# Side-chain changes in a minibinder against a Rap1a immunity protein

The target is a Rap1a immunity protein domain-containing protein from Pseudomonadota.

Target sequence: MNLFRKLMFILLFSGLLNSNAVLAEDEPEILSAGELLASCEEGYAPGAPNQYCMRYVFGLVQTVLGLQQADGSAPIFCIDPQVVRLEAATENVMAYLRSQSSRANDEAQIIVVEALNKNYPCPATGGQI

Starting binder sequence: MDDKRLERILKIISKYDRGIDPFQMEMFDLYMKAEEEGDEEAREKYQELKEEYAEMLAEELAEELND

Folding the sequences together gives this model.
């Protein structure tokens, strides 16, 4: 690592301590359900969730599906991407988050997985529901 | 579903749960172009990135299982 990169690292670190300490505290490793819902509600219009909210749901869905495929385990939720629009899935997640307001301090990912499991359950053997 | 398996999946998800992961953001942008604009080049790139992302997740899952 050359001298310029060491200097930039030191300056960035000092700047974070002086001006971005609030940002460091606002970047928790785990997002809360209340924080997610508040972000999703910004500028929300029915049928048109905001880009951040859709991106969060999209990323979580892709990650869970990828992990389940690698693990070979039974799926947690069953979303047909040819039938289910991202906007609709996002709105269903938002509705569930609203219904879970007493759990605002829970990890967002837990509540969102529950929402997807509830809204997009996998069929039982023999088609019983 | 096994509670331990769900816990491991959630642990891996938490690495990406900030909404700022570059891989997820690029996949999302390509997905939206493909779906909203009918961009076939974006659709093809999305499928390639999706496969790459799945391979990366498989490696992370193997590490969490110590296998």
């Amino acid at each position: 690592m050359n001298l310029f990169r060491k200097l930039m690292f030191i300056l960035l670190f000092s700047g974070l301590l002086n001006s971005n300490a609030v940002l460091a505290e606002d970047e928790p490793e785990i997002l809360s359900a209340g924080e997610l819902l508040a972000s999703c509600e910004e500028g929300y219009a029915p049928g048109a969730p905001n880009q951040y909210c859709m991106r969060y749901v999209f990323g979580l869905v892709q990650t869970v599906l990828g992990l389940q495929q690698a693990d070979g385990s039974a799926p947690i939720f069953c979303i047909d991407p040819q039938v289910v629009r991202l906007e609709a899935a996002t709105e269903n997640v938002m509705a569930y988050l609203r219904s879970q307001s007493s759990r605002a301090n829970d990890e967002a990912q837990i509540i969102v997985v529950e929402a997807l499991n509830k809204n997009y359950p996998c069929p039982a053997t023999g088609g019983q529901i | 579903m096994d509670d331990k398996r769900l816990e491991r999946i959630l642990k891996i998800i938490s690495k990406y749960d900030r909404g700022i992961d570059p891989f997820q953001m690029e996949m999302f942008d390509l997905y939206m172009k493909a779906e909203e604009e009918g961009d076939e080049e974006a659709r093809e790139k999305y499928q390639e990135l999706k496969e790459e992302y799945a391979e990366m997740l498989a490696e992370e899952l193997a590490e969490e299982l110590n296998d």

All structures and outcomes described here are computed predictions, and none rests on a binding measurement.

## 1. Positions 13, 31 and 57

The starting binder is the first reference. This candidate changes I to K at position 13, Y to W at position 31 and L to Y at position 57. The original residues contact, respectively, target L60, T63, V64 and Q109; F58 and L86; and T63, G66 and L67.

The combination is predicted to destabilize the complex greatly. Lysine retains only target L60 and T63, tryptophan keeps both partners, and tyrosine loses G66. A charge on a largely nonpolar surface is a plausible cause, although it is not tested alone.

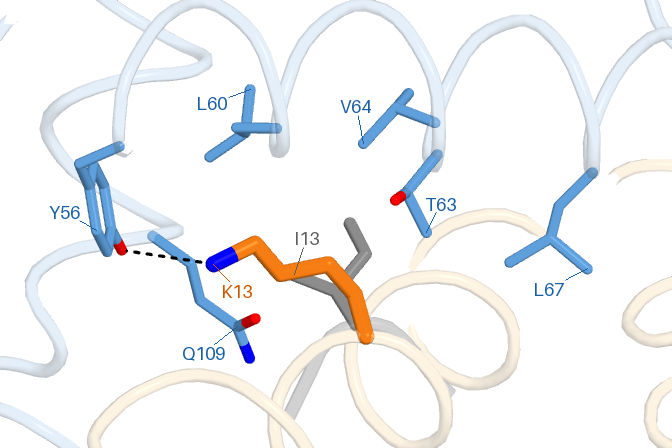
I to K at position 13, with the old side chain gray, the new one orange and target residues, including L60, T63 and V64, blue. Only one of the repeated predictions is pictured each time, with dashes for its possible hydrogen bonds; the text goes by what most predictions agree on, which may be fewer bonds.

## 2. Positions 24, 29 and 43

The changes are Q to L at position 24, D to Q at position 29 and R to W at position 43. Of the outgoing residues, only Q24 has steady contacts, lying against target G59 and hydrogen bonding to T63.

Superior by the score, this candidate becomes the reference. Leucine meets target G59 and Q62, tryptophan reaches P81, and position 29 stays unengaged. Binder E35 also gains a salt bridge to target R85. Added nonpolar contact may help, but the contributions cannot be separated.

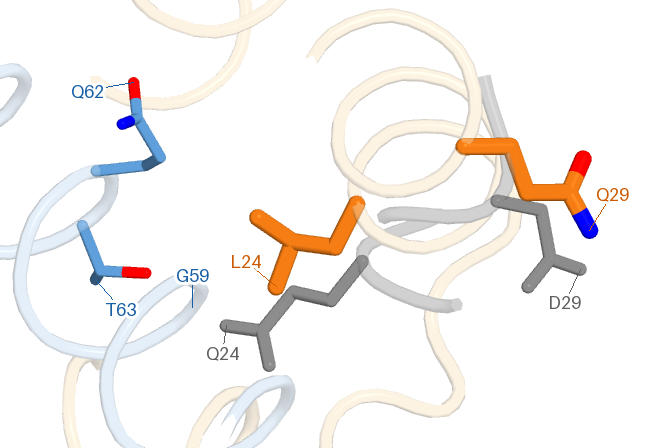
Q to L at position 24 and D to Q at position 29, with target G59, Q62 and T63.

## 3. Position 35

A single change, E to F at position 35, replaces a glutamate in the binder's second helix. It pairs with target R85 and hydrogen bonds to the backbone of L86, though it lies near the like charge of E87.

The candidate is inferior by the score. Phenylalanine only grazes target P81, suggesting that the lost polar bonds outweigh any relief from repulsion.

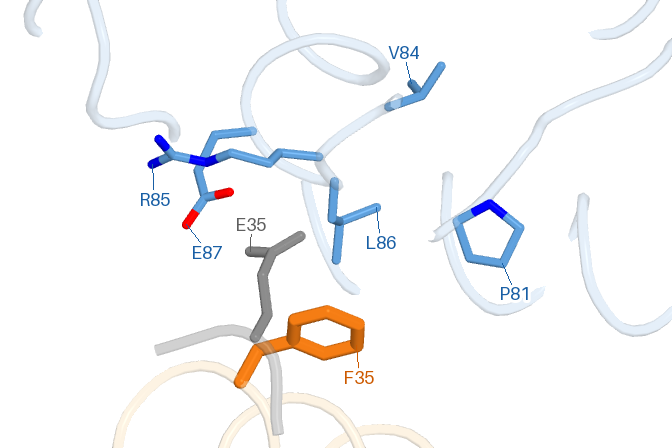
E to F at position 35, with target P81, R85, L86 and E87.

## 4. Positions 14, 17 and 35

This candidate combines S to A at position 14, D to N at position 17 and E to V at position 35. In the reference, serine hydrogen bonds to target Q109, aspartate rests on Y56, and glutamate engages R85 and L86.

Predicted stability is essentially unchanged, and the reference stays. Alanine and asparagine merely brush target Q109 and Y56, while valine has no steady partner. The contacts do not explain why these losses are tolerated.

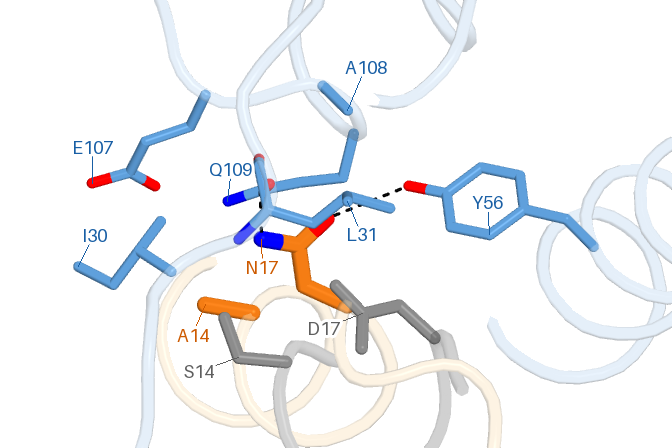
D to N at position 17 and S to A at position 14, with target Y56 and Q109.

## 5. Position 27

The change M to L at position 27 replaces a second-helix residue lying against target F58 and Q62.

It is predicted to destabilize the complex. Leucine keeps target F58 but loses Q62, and the salt bridge from binder E35 disappears. Methionine's longer, unbranched chain probably spans this site better.

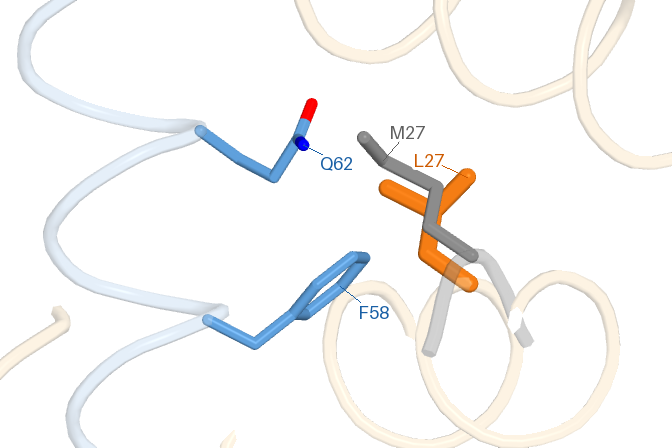
M to L at position 27, with target F58 and Q62.

## 6. Positions 27, 35 and 57

Here M to Q at position 27 accompanies E to K at position 35 and L to M at position 57. The outgoing residues touch target F58 and Q62; R85 and L86; and T63, G66 and L67, respectively.

By the score, the result is inferior. Glutamine keeps target F58 and hydrogen bonds to Q62, lysine bonds to the Q82 backbone, and methionine loses T63. Reversing the charge beside target R85 may account for part of the cost.

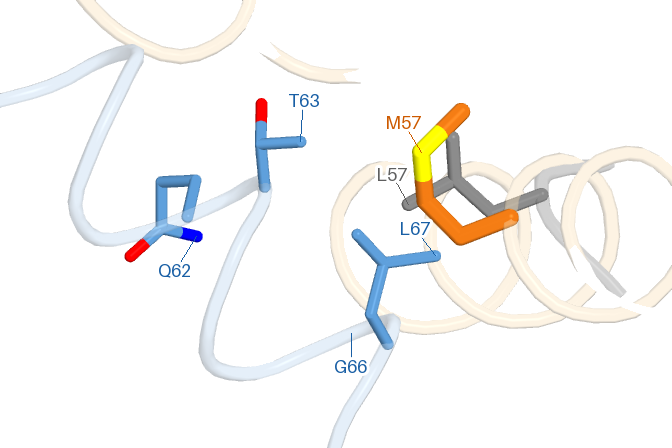
L to M at position 57, with target T63, G66 and L67.

## 7. Positions 10, 32 and 43

The candidate carries L to Y at position 10, M to E at position 32 and W to L at position 43. Beforehand, leucine skims target Q109, methionine lies on M54 and L86, and tryptophan meets P81.

Together the changes are predicted to destabilize the complex. Tyrosine reaches target Q109, I110 and V113, but glutamate offers only a hydrogen bond to Q51, and position 43 disengages. The nonpolar packing surrendered may exceed that gained.

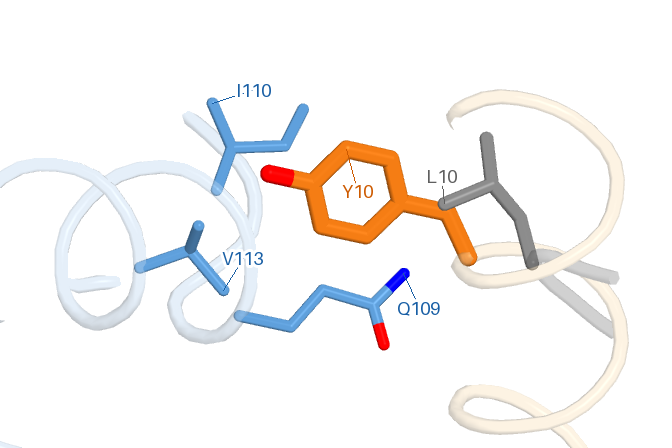
L to Y at position 10, with target Q109, I110 and V113.

## 8. Position 17

The change D to N at position 17 now appears alone, replacing the first-helix aspartate that rests on target Y56.

It is predicted to stabilize the complex and enters the reference. Asparagine fits against target Y56, G59 and L60 and hydrogen bonds to the backbones of Y56 and L60. Unlike a carboxylate, its neutral amide can donate hydrogen bonds, which probably suits this close approach. In candidate 4, the accompanying changes apparently mask the benefit.

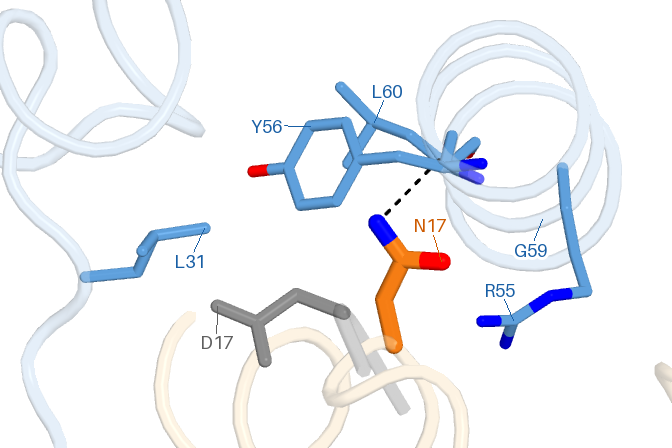
D to N at position 17, with target Y56, G59 and L60.

## 9. Position 28

With F to Y at position 28, a hydroxyl is added to a second-helix ring that contacts target Q51, M54, R55, F58 and L86.

The candidate is about level by the score and is not retained. Tyrosine preserves these contacts and adds a hydrogen bond to target Q51, which perhaps only repays the cost of removing water from the hydroxyl.

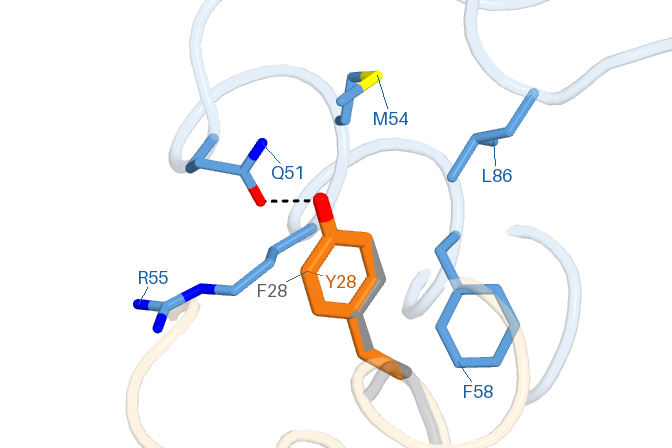
F to Y at position 28, with target Q51, M54, R55, F58 and L86.

## 10. Position 36

The change E to Y at position 36 removes a negative charge close to target E87.

This candidate proves inferior by the score. Tyrosine lies against target E87 and hydrogen bonds to it, but binder F28, Y31 and M32 lose target Q51, P81 and M54, respectively. The local gain may come at the expense of the second helix's fit.

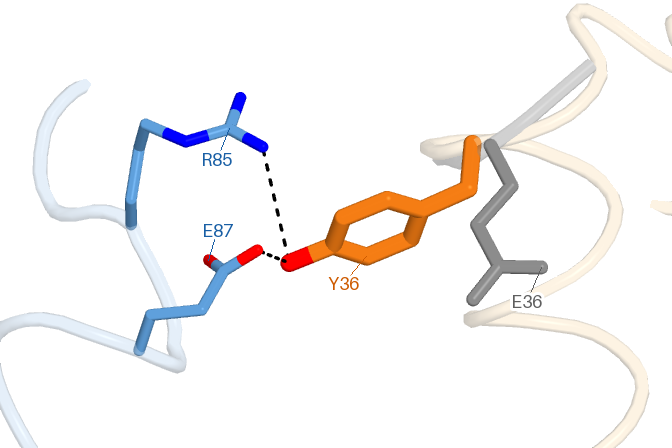
E to Y at position 36, with target R85 and E87 and the old binder overlaid on the new pose.

## 11. Positions 28, 31 and 35

The second helix receives F to I at position 28, Y to F at position 31 and E to N at position 35. Binder F28 sits among target Q51, M54, R55, F58 and L86; the tyrosine touches target F58 and P81; and the glutamate bonds to R85 and L86.

By the score, this candidate is far inferior. Isoleucine loses target Q51 and M54, phenylalanine keeps the tyrosine's partners, and asparagine scarcely reaches P81. Losing both the broad ring at position 28 and the salt bridge is the likely explanation.

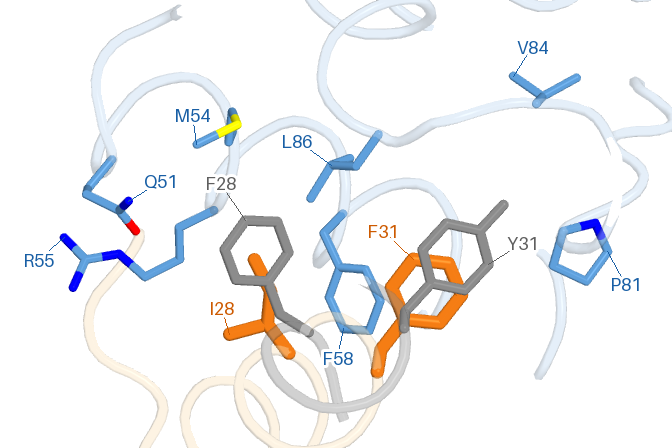
F to I at position 28 and Y to F at position 31, with target M54, F58, P81 and L86.

## 12. Positions 10, 14 and 18

The changes are L to S at position 10, S to R at position 14 and R to N at position 18. Binder L10 and S14 hydrogen bond to target Q109 through their backbones, while the loop arginine has no steady partner.

The set is predicted to stabilize the complex, giving a new reference. Serine hydrogen bonds to target Q109. Arginine lies along target P28 and I30, forms a salt bridge with E107 and bonds backbone to backbone with E29. Asparagine also bonds to the target E29 backbone and touches L31. Engaging this target loop probably underlies the joint gain.

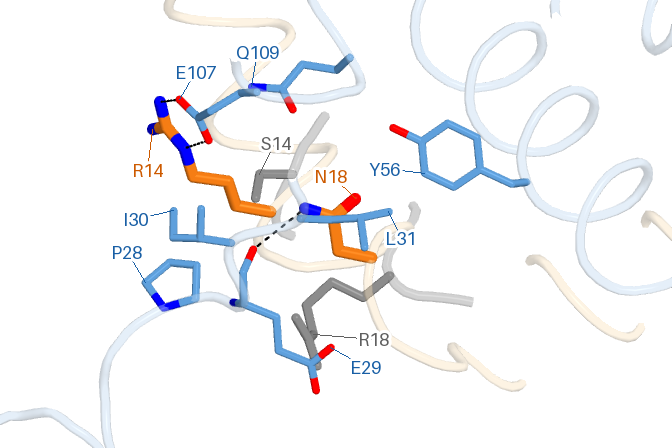
S to R at position 14 and R to N at position 18, with target P28, E29, I30, L31 and E107.

## 13. Positions 8, 28 and 36

This candidate joins R to I at position 8, F to Y at position 28 and E to Y at position 36. The arginine grazes target L67 and D71, the phenylalanine occupies the patch around M54 and F58, and the glutamate neighbors E87.

The result is inferior by the score. Isoleucine settles on target L67, and the tyrosines hydrogen bond to Q51 and E87. Given candidates 9 and 10, position 36 is a likelier liability than position 28.

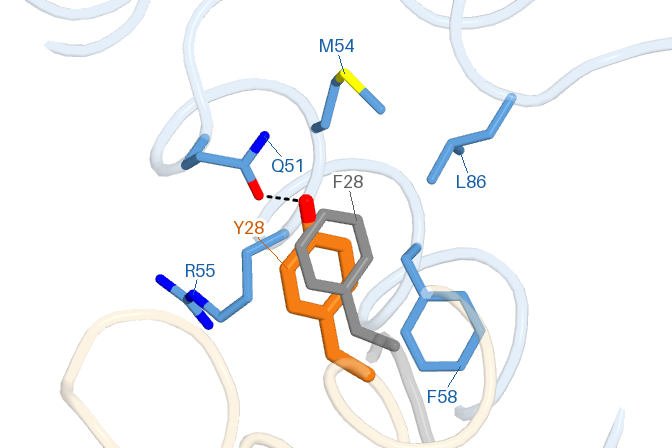
F to Y at position 28, with target Q51, M54 and F58.

## 14. Positions 14, 36 and 65

Here R to A at position 14 comes with E to Y at position 36 and L to K at position 65. Arginine holds target P28, E29, I30 and E107, glutamate sits near E87, and leucine has no lasting contact.

A large destabilization of the complex is predicted. Alanine only brushes target E29 and Q109, tyrosine bonds to R85 and E87, and lysine remains free. The drop exceeds that for the tyrosine alone, plausibly because the arginine's contacts are gone.

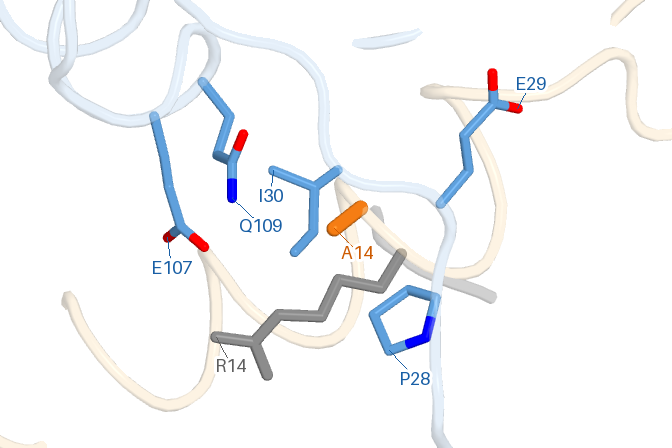
R to A at position 14, with target P28, E29, I30 and E107.

## 15. Positions 19, 28 and 36

The candidate combines G to F at position 19, F to Y at position 28 and E to Y at position 36. The loop glycine lightly touches target E29 and R55, the phenylalanine covers the M54 and F58 patch, and the glutamate lies near E87.

These changes are predicted to destabilize the complex strongly. The new phenylalanine gains no contacts, and although the tyrosines bond to target Q51 and E87, binder M32 and E35 lose target L86. The loop may need glycine's backbone freedom, but that change is not isolated.

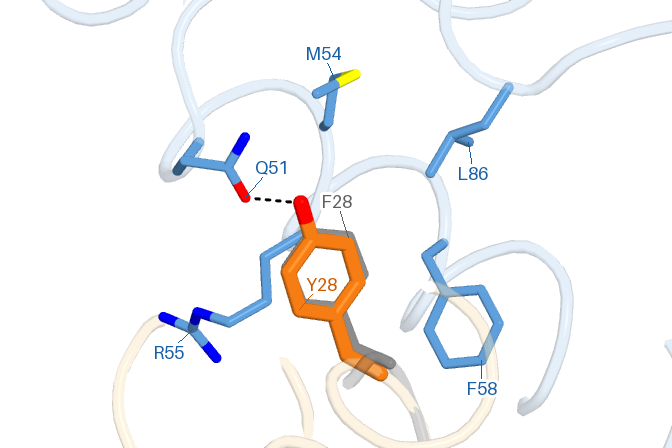
F to Y at position 28, with target Q51, F58 and L86.

## 16. Positions 9, 50 and 67

The changes are I to V at position 9, K to Y at position 50 and D to A at position 67. Isoleucine contacts target V64 and L67, lysine skims Q62 and L65, and the terminal aspartate has no steady partner.

The candidate is inferior to the reference by the score. Valine keeps both partners, and tyrosine hydrogen bonds to target Q69 and the backbones of L65 and G66. Binder M32 and L61 lose target L86 and L67, respectively, but the contacts give no clear explanation.

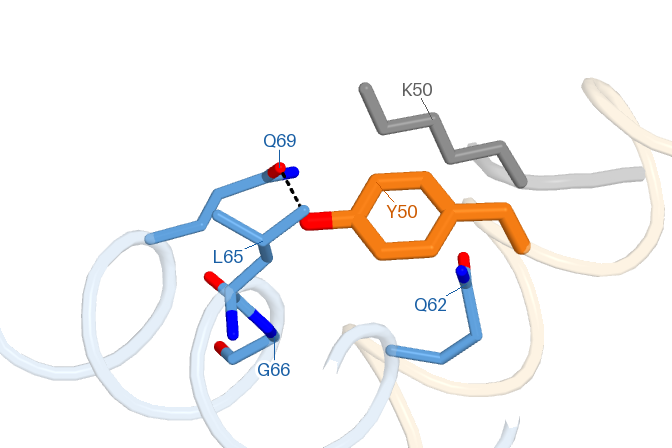
K to Y at position 50, with target L65, G66 and Q69.

## The resulting design and the target's preferences

Candidate 12, which also carries the changes of candidates 2 and 8, is the best overall. It is far superior to the starting binder by the score, and its interface is predicted with confidence.

Final binder sequence: MDDKRLERISKIIRKYNNGIDPFLMEMFQLYMKAEEEGDEEAWEKYQELKEEYAEMLAEELAEELND

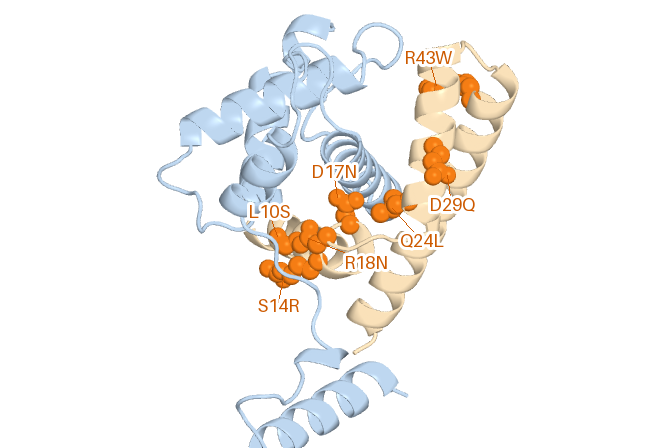
The final complex, with the target pale blue, the binder pale orange and side chains that differ from the start as orange spheres.

The predictions favor nonpolar packing along the target helix spanning Q51 to L67. Binder I9, I12, I13, L57 and L61 cover the stretch from target L60 to L67, while binder M27, F28, Y31 and M32 gather around target M54, F58 and L86. Position 27 prefers methionine to leucine, and position 28 accepts phenylalanine or tyrosine.

Around this core, the favored polar residues are a neutral amide at position 17, facing the target backbone, and glutamate at position 35, paired with target R85. Binder S10, R14 and N18 are favored as a group, as are L24, Q29 and W43.

The predictions disfavor phenylalanine at position 35 and tyrosine at position 36. Combined changes also suggest avoiding lysine at position 13, alanine in place of arginine at 14, a bulky residue at 19 and loss of the ring at 28. Added hydrogen bonds appear to offer little when existing packing is lost along the way.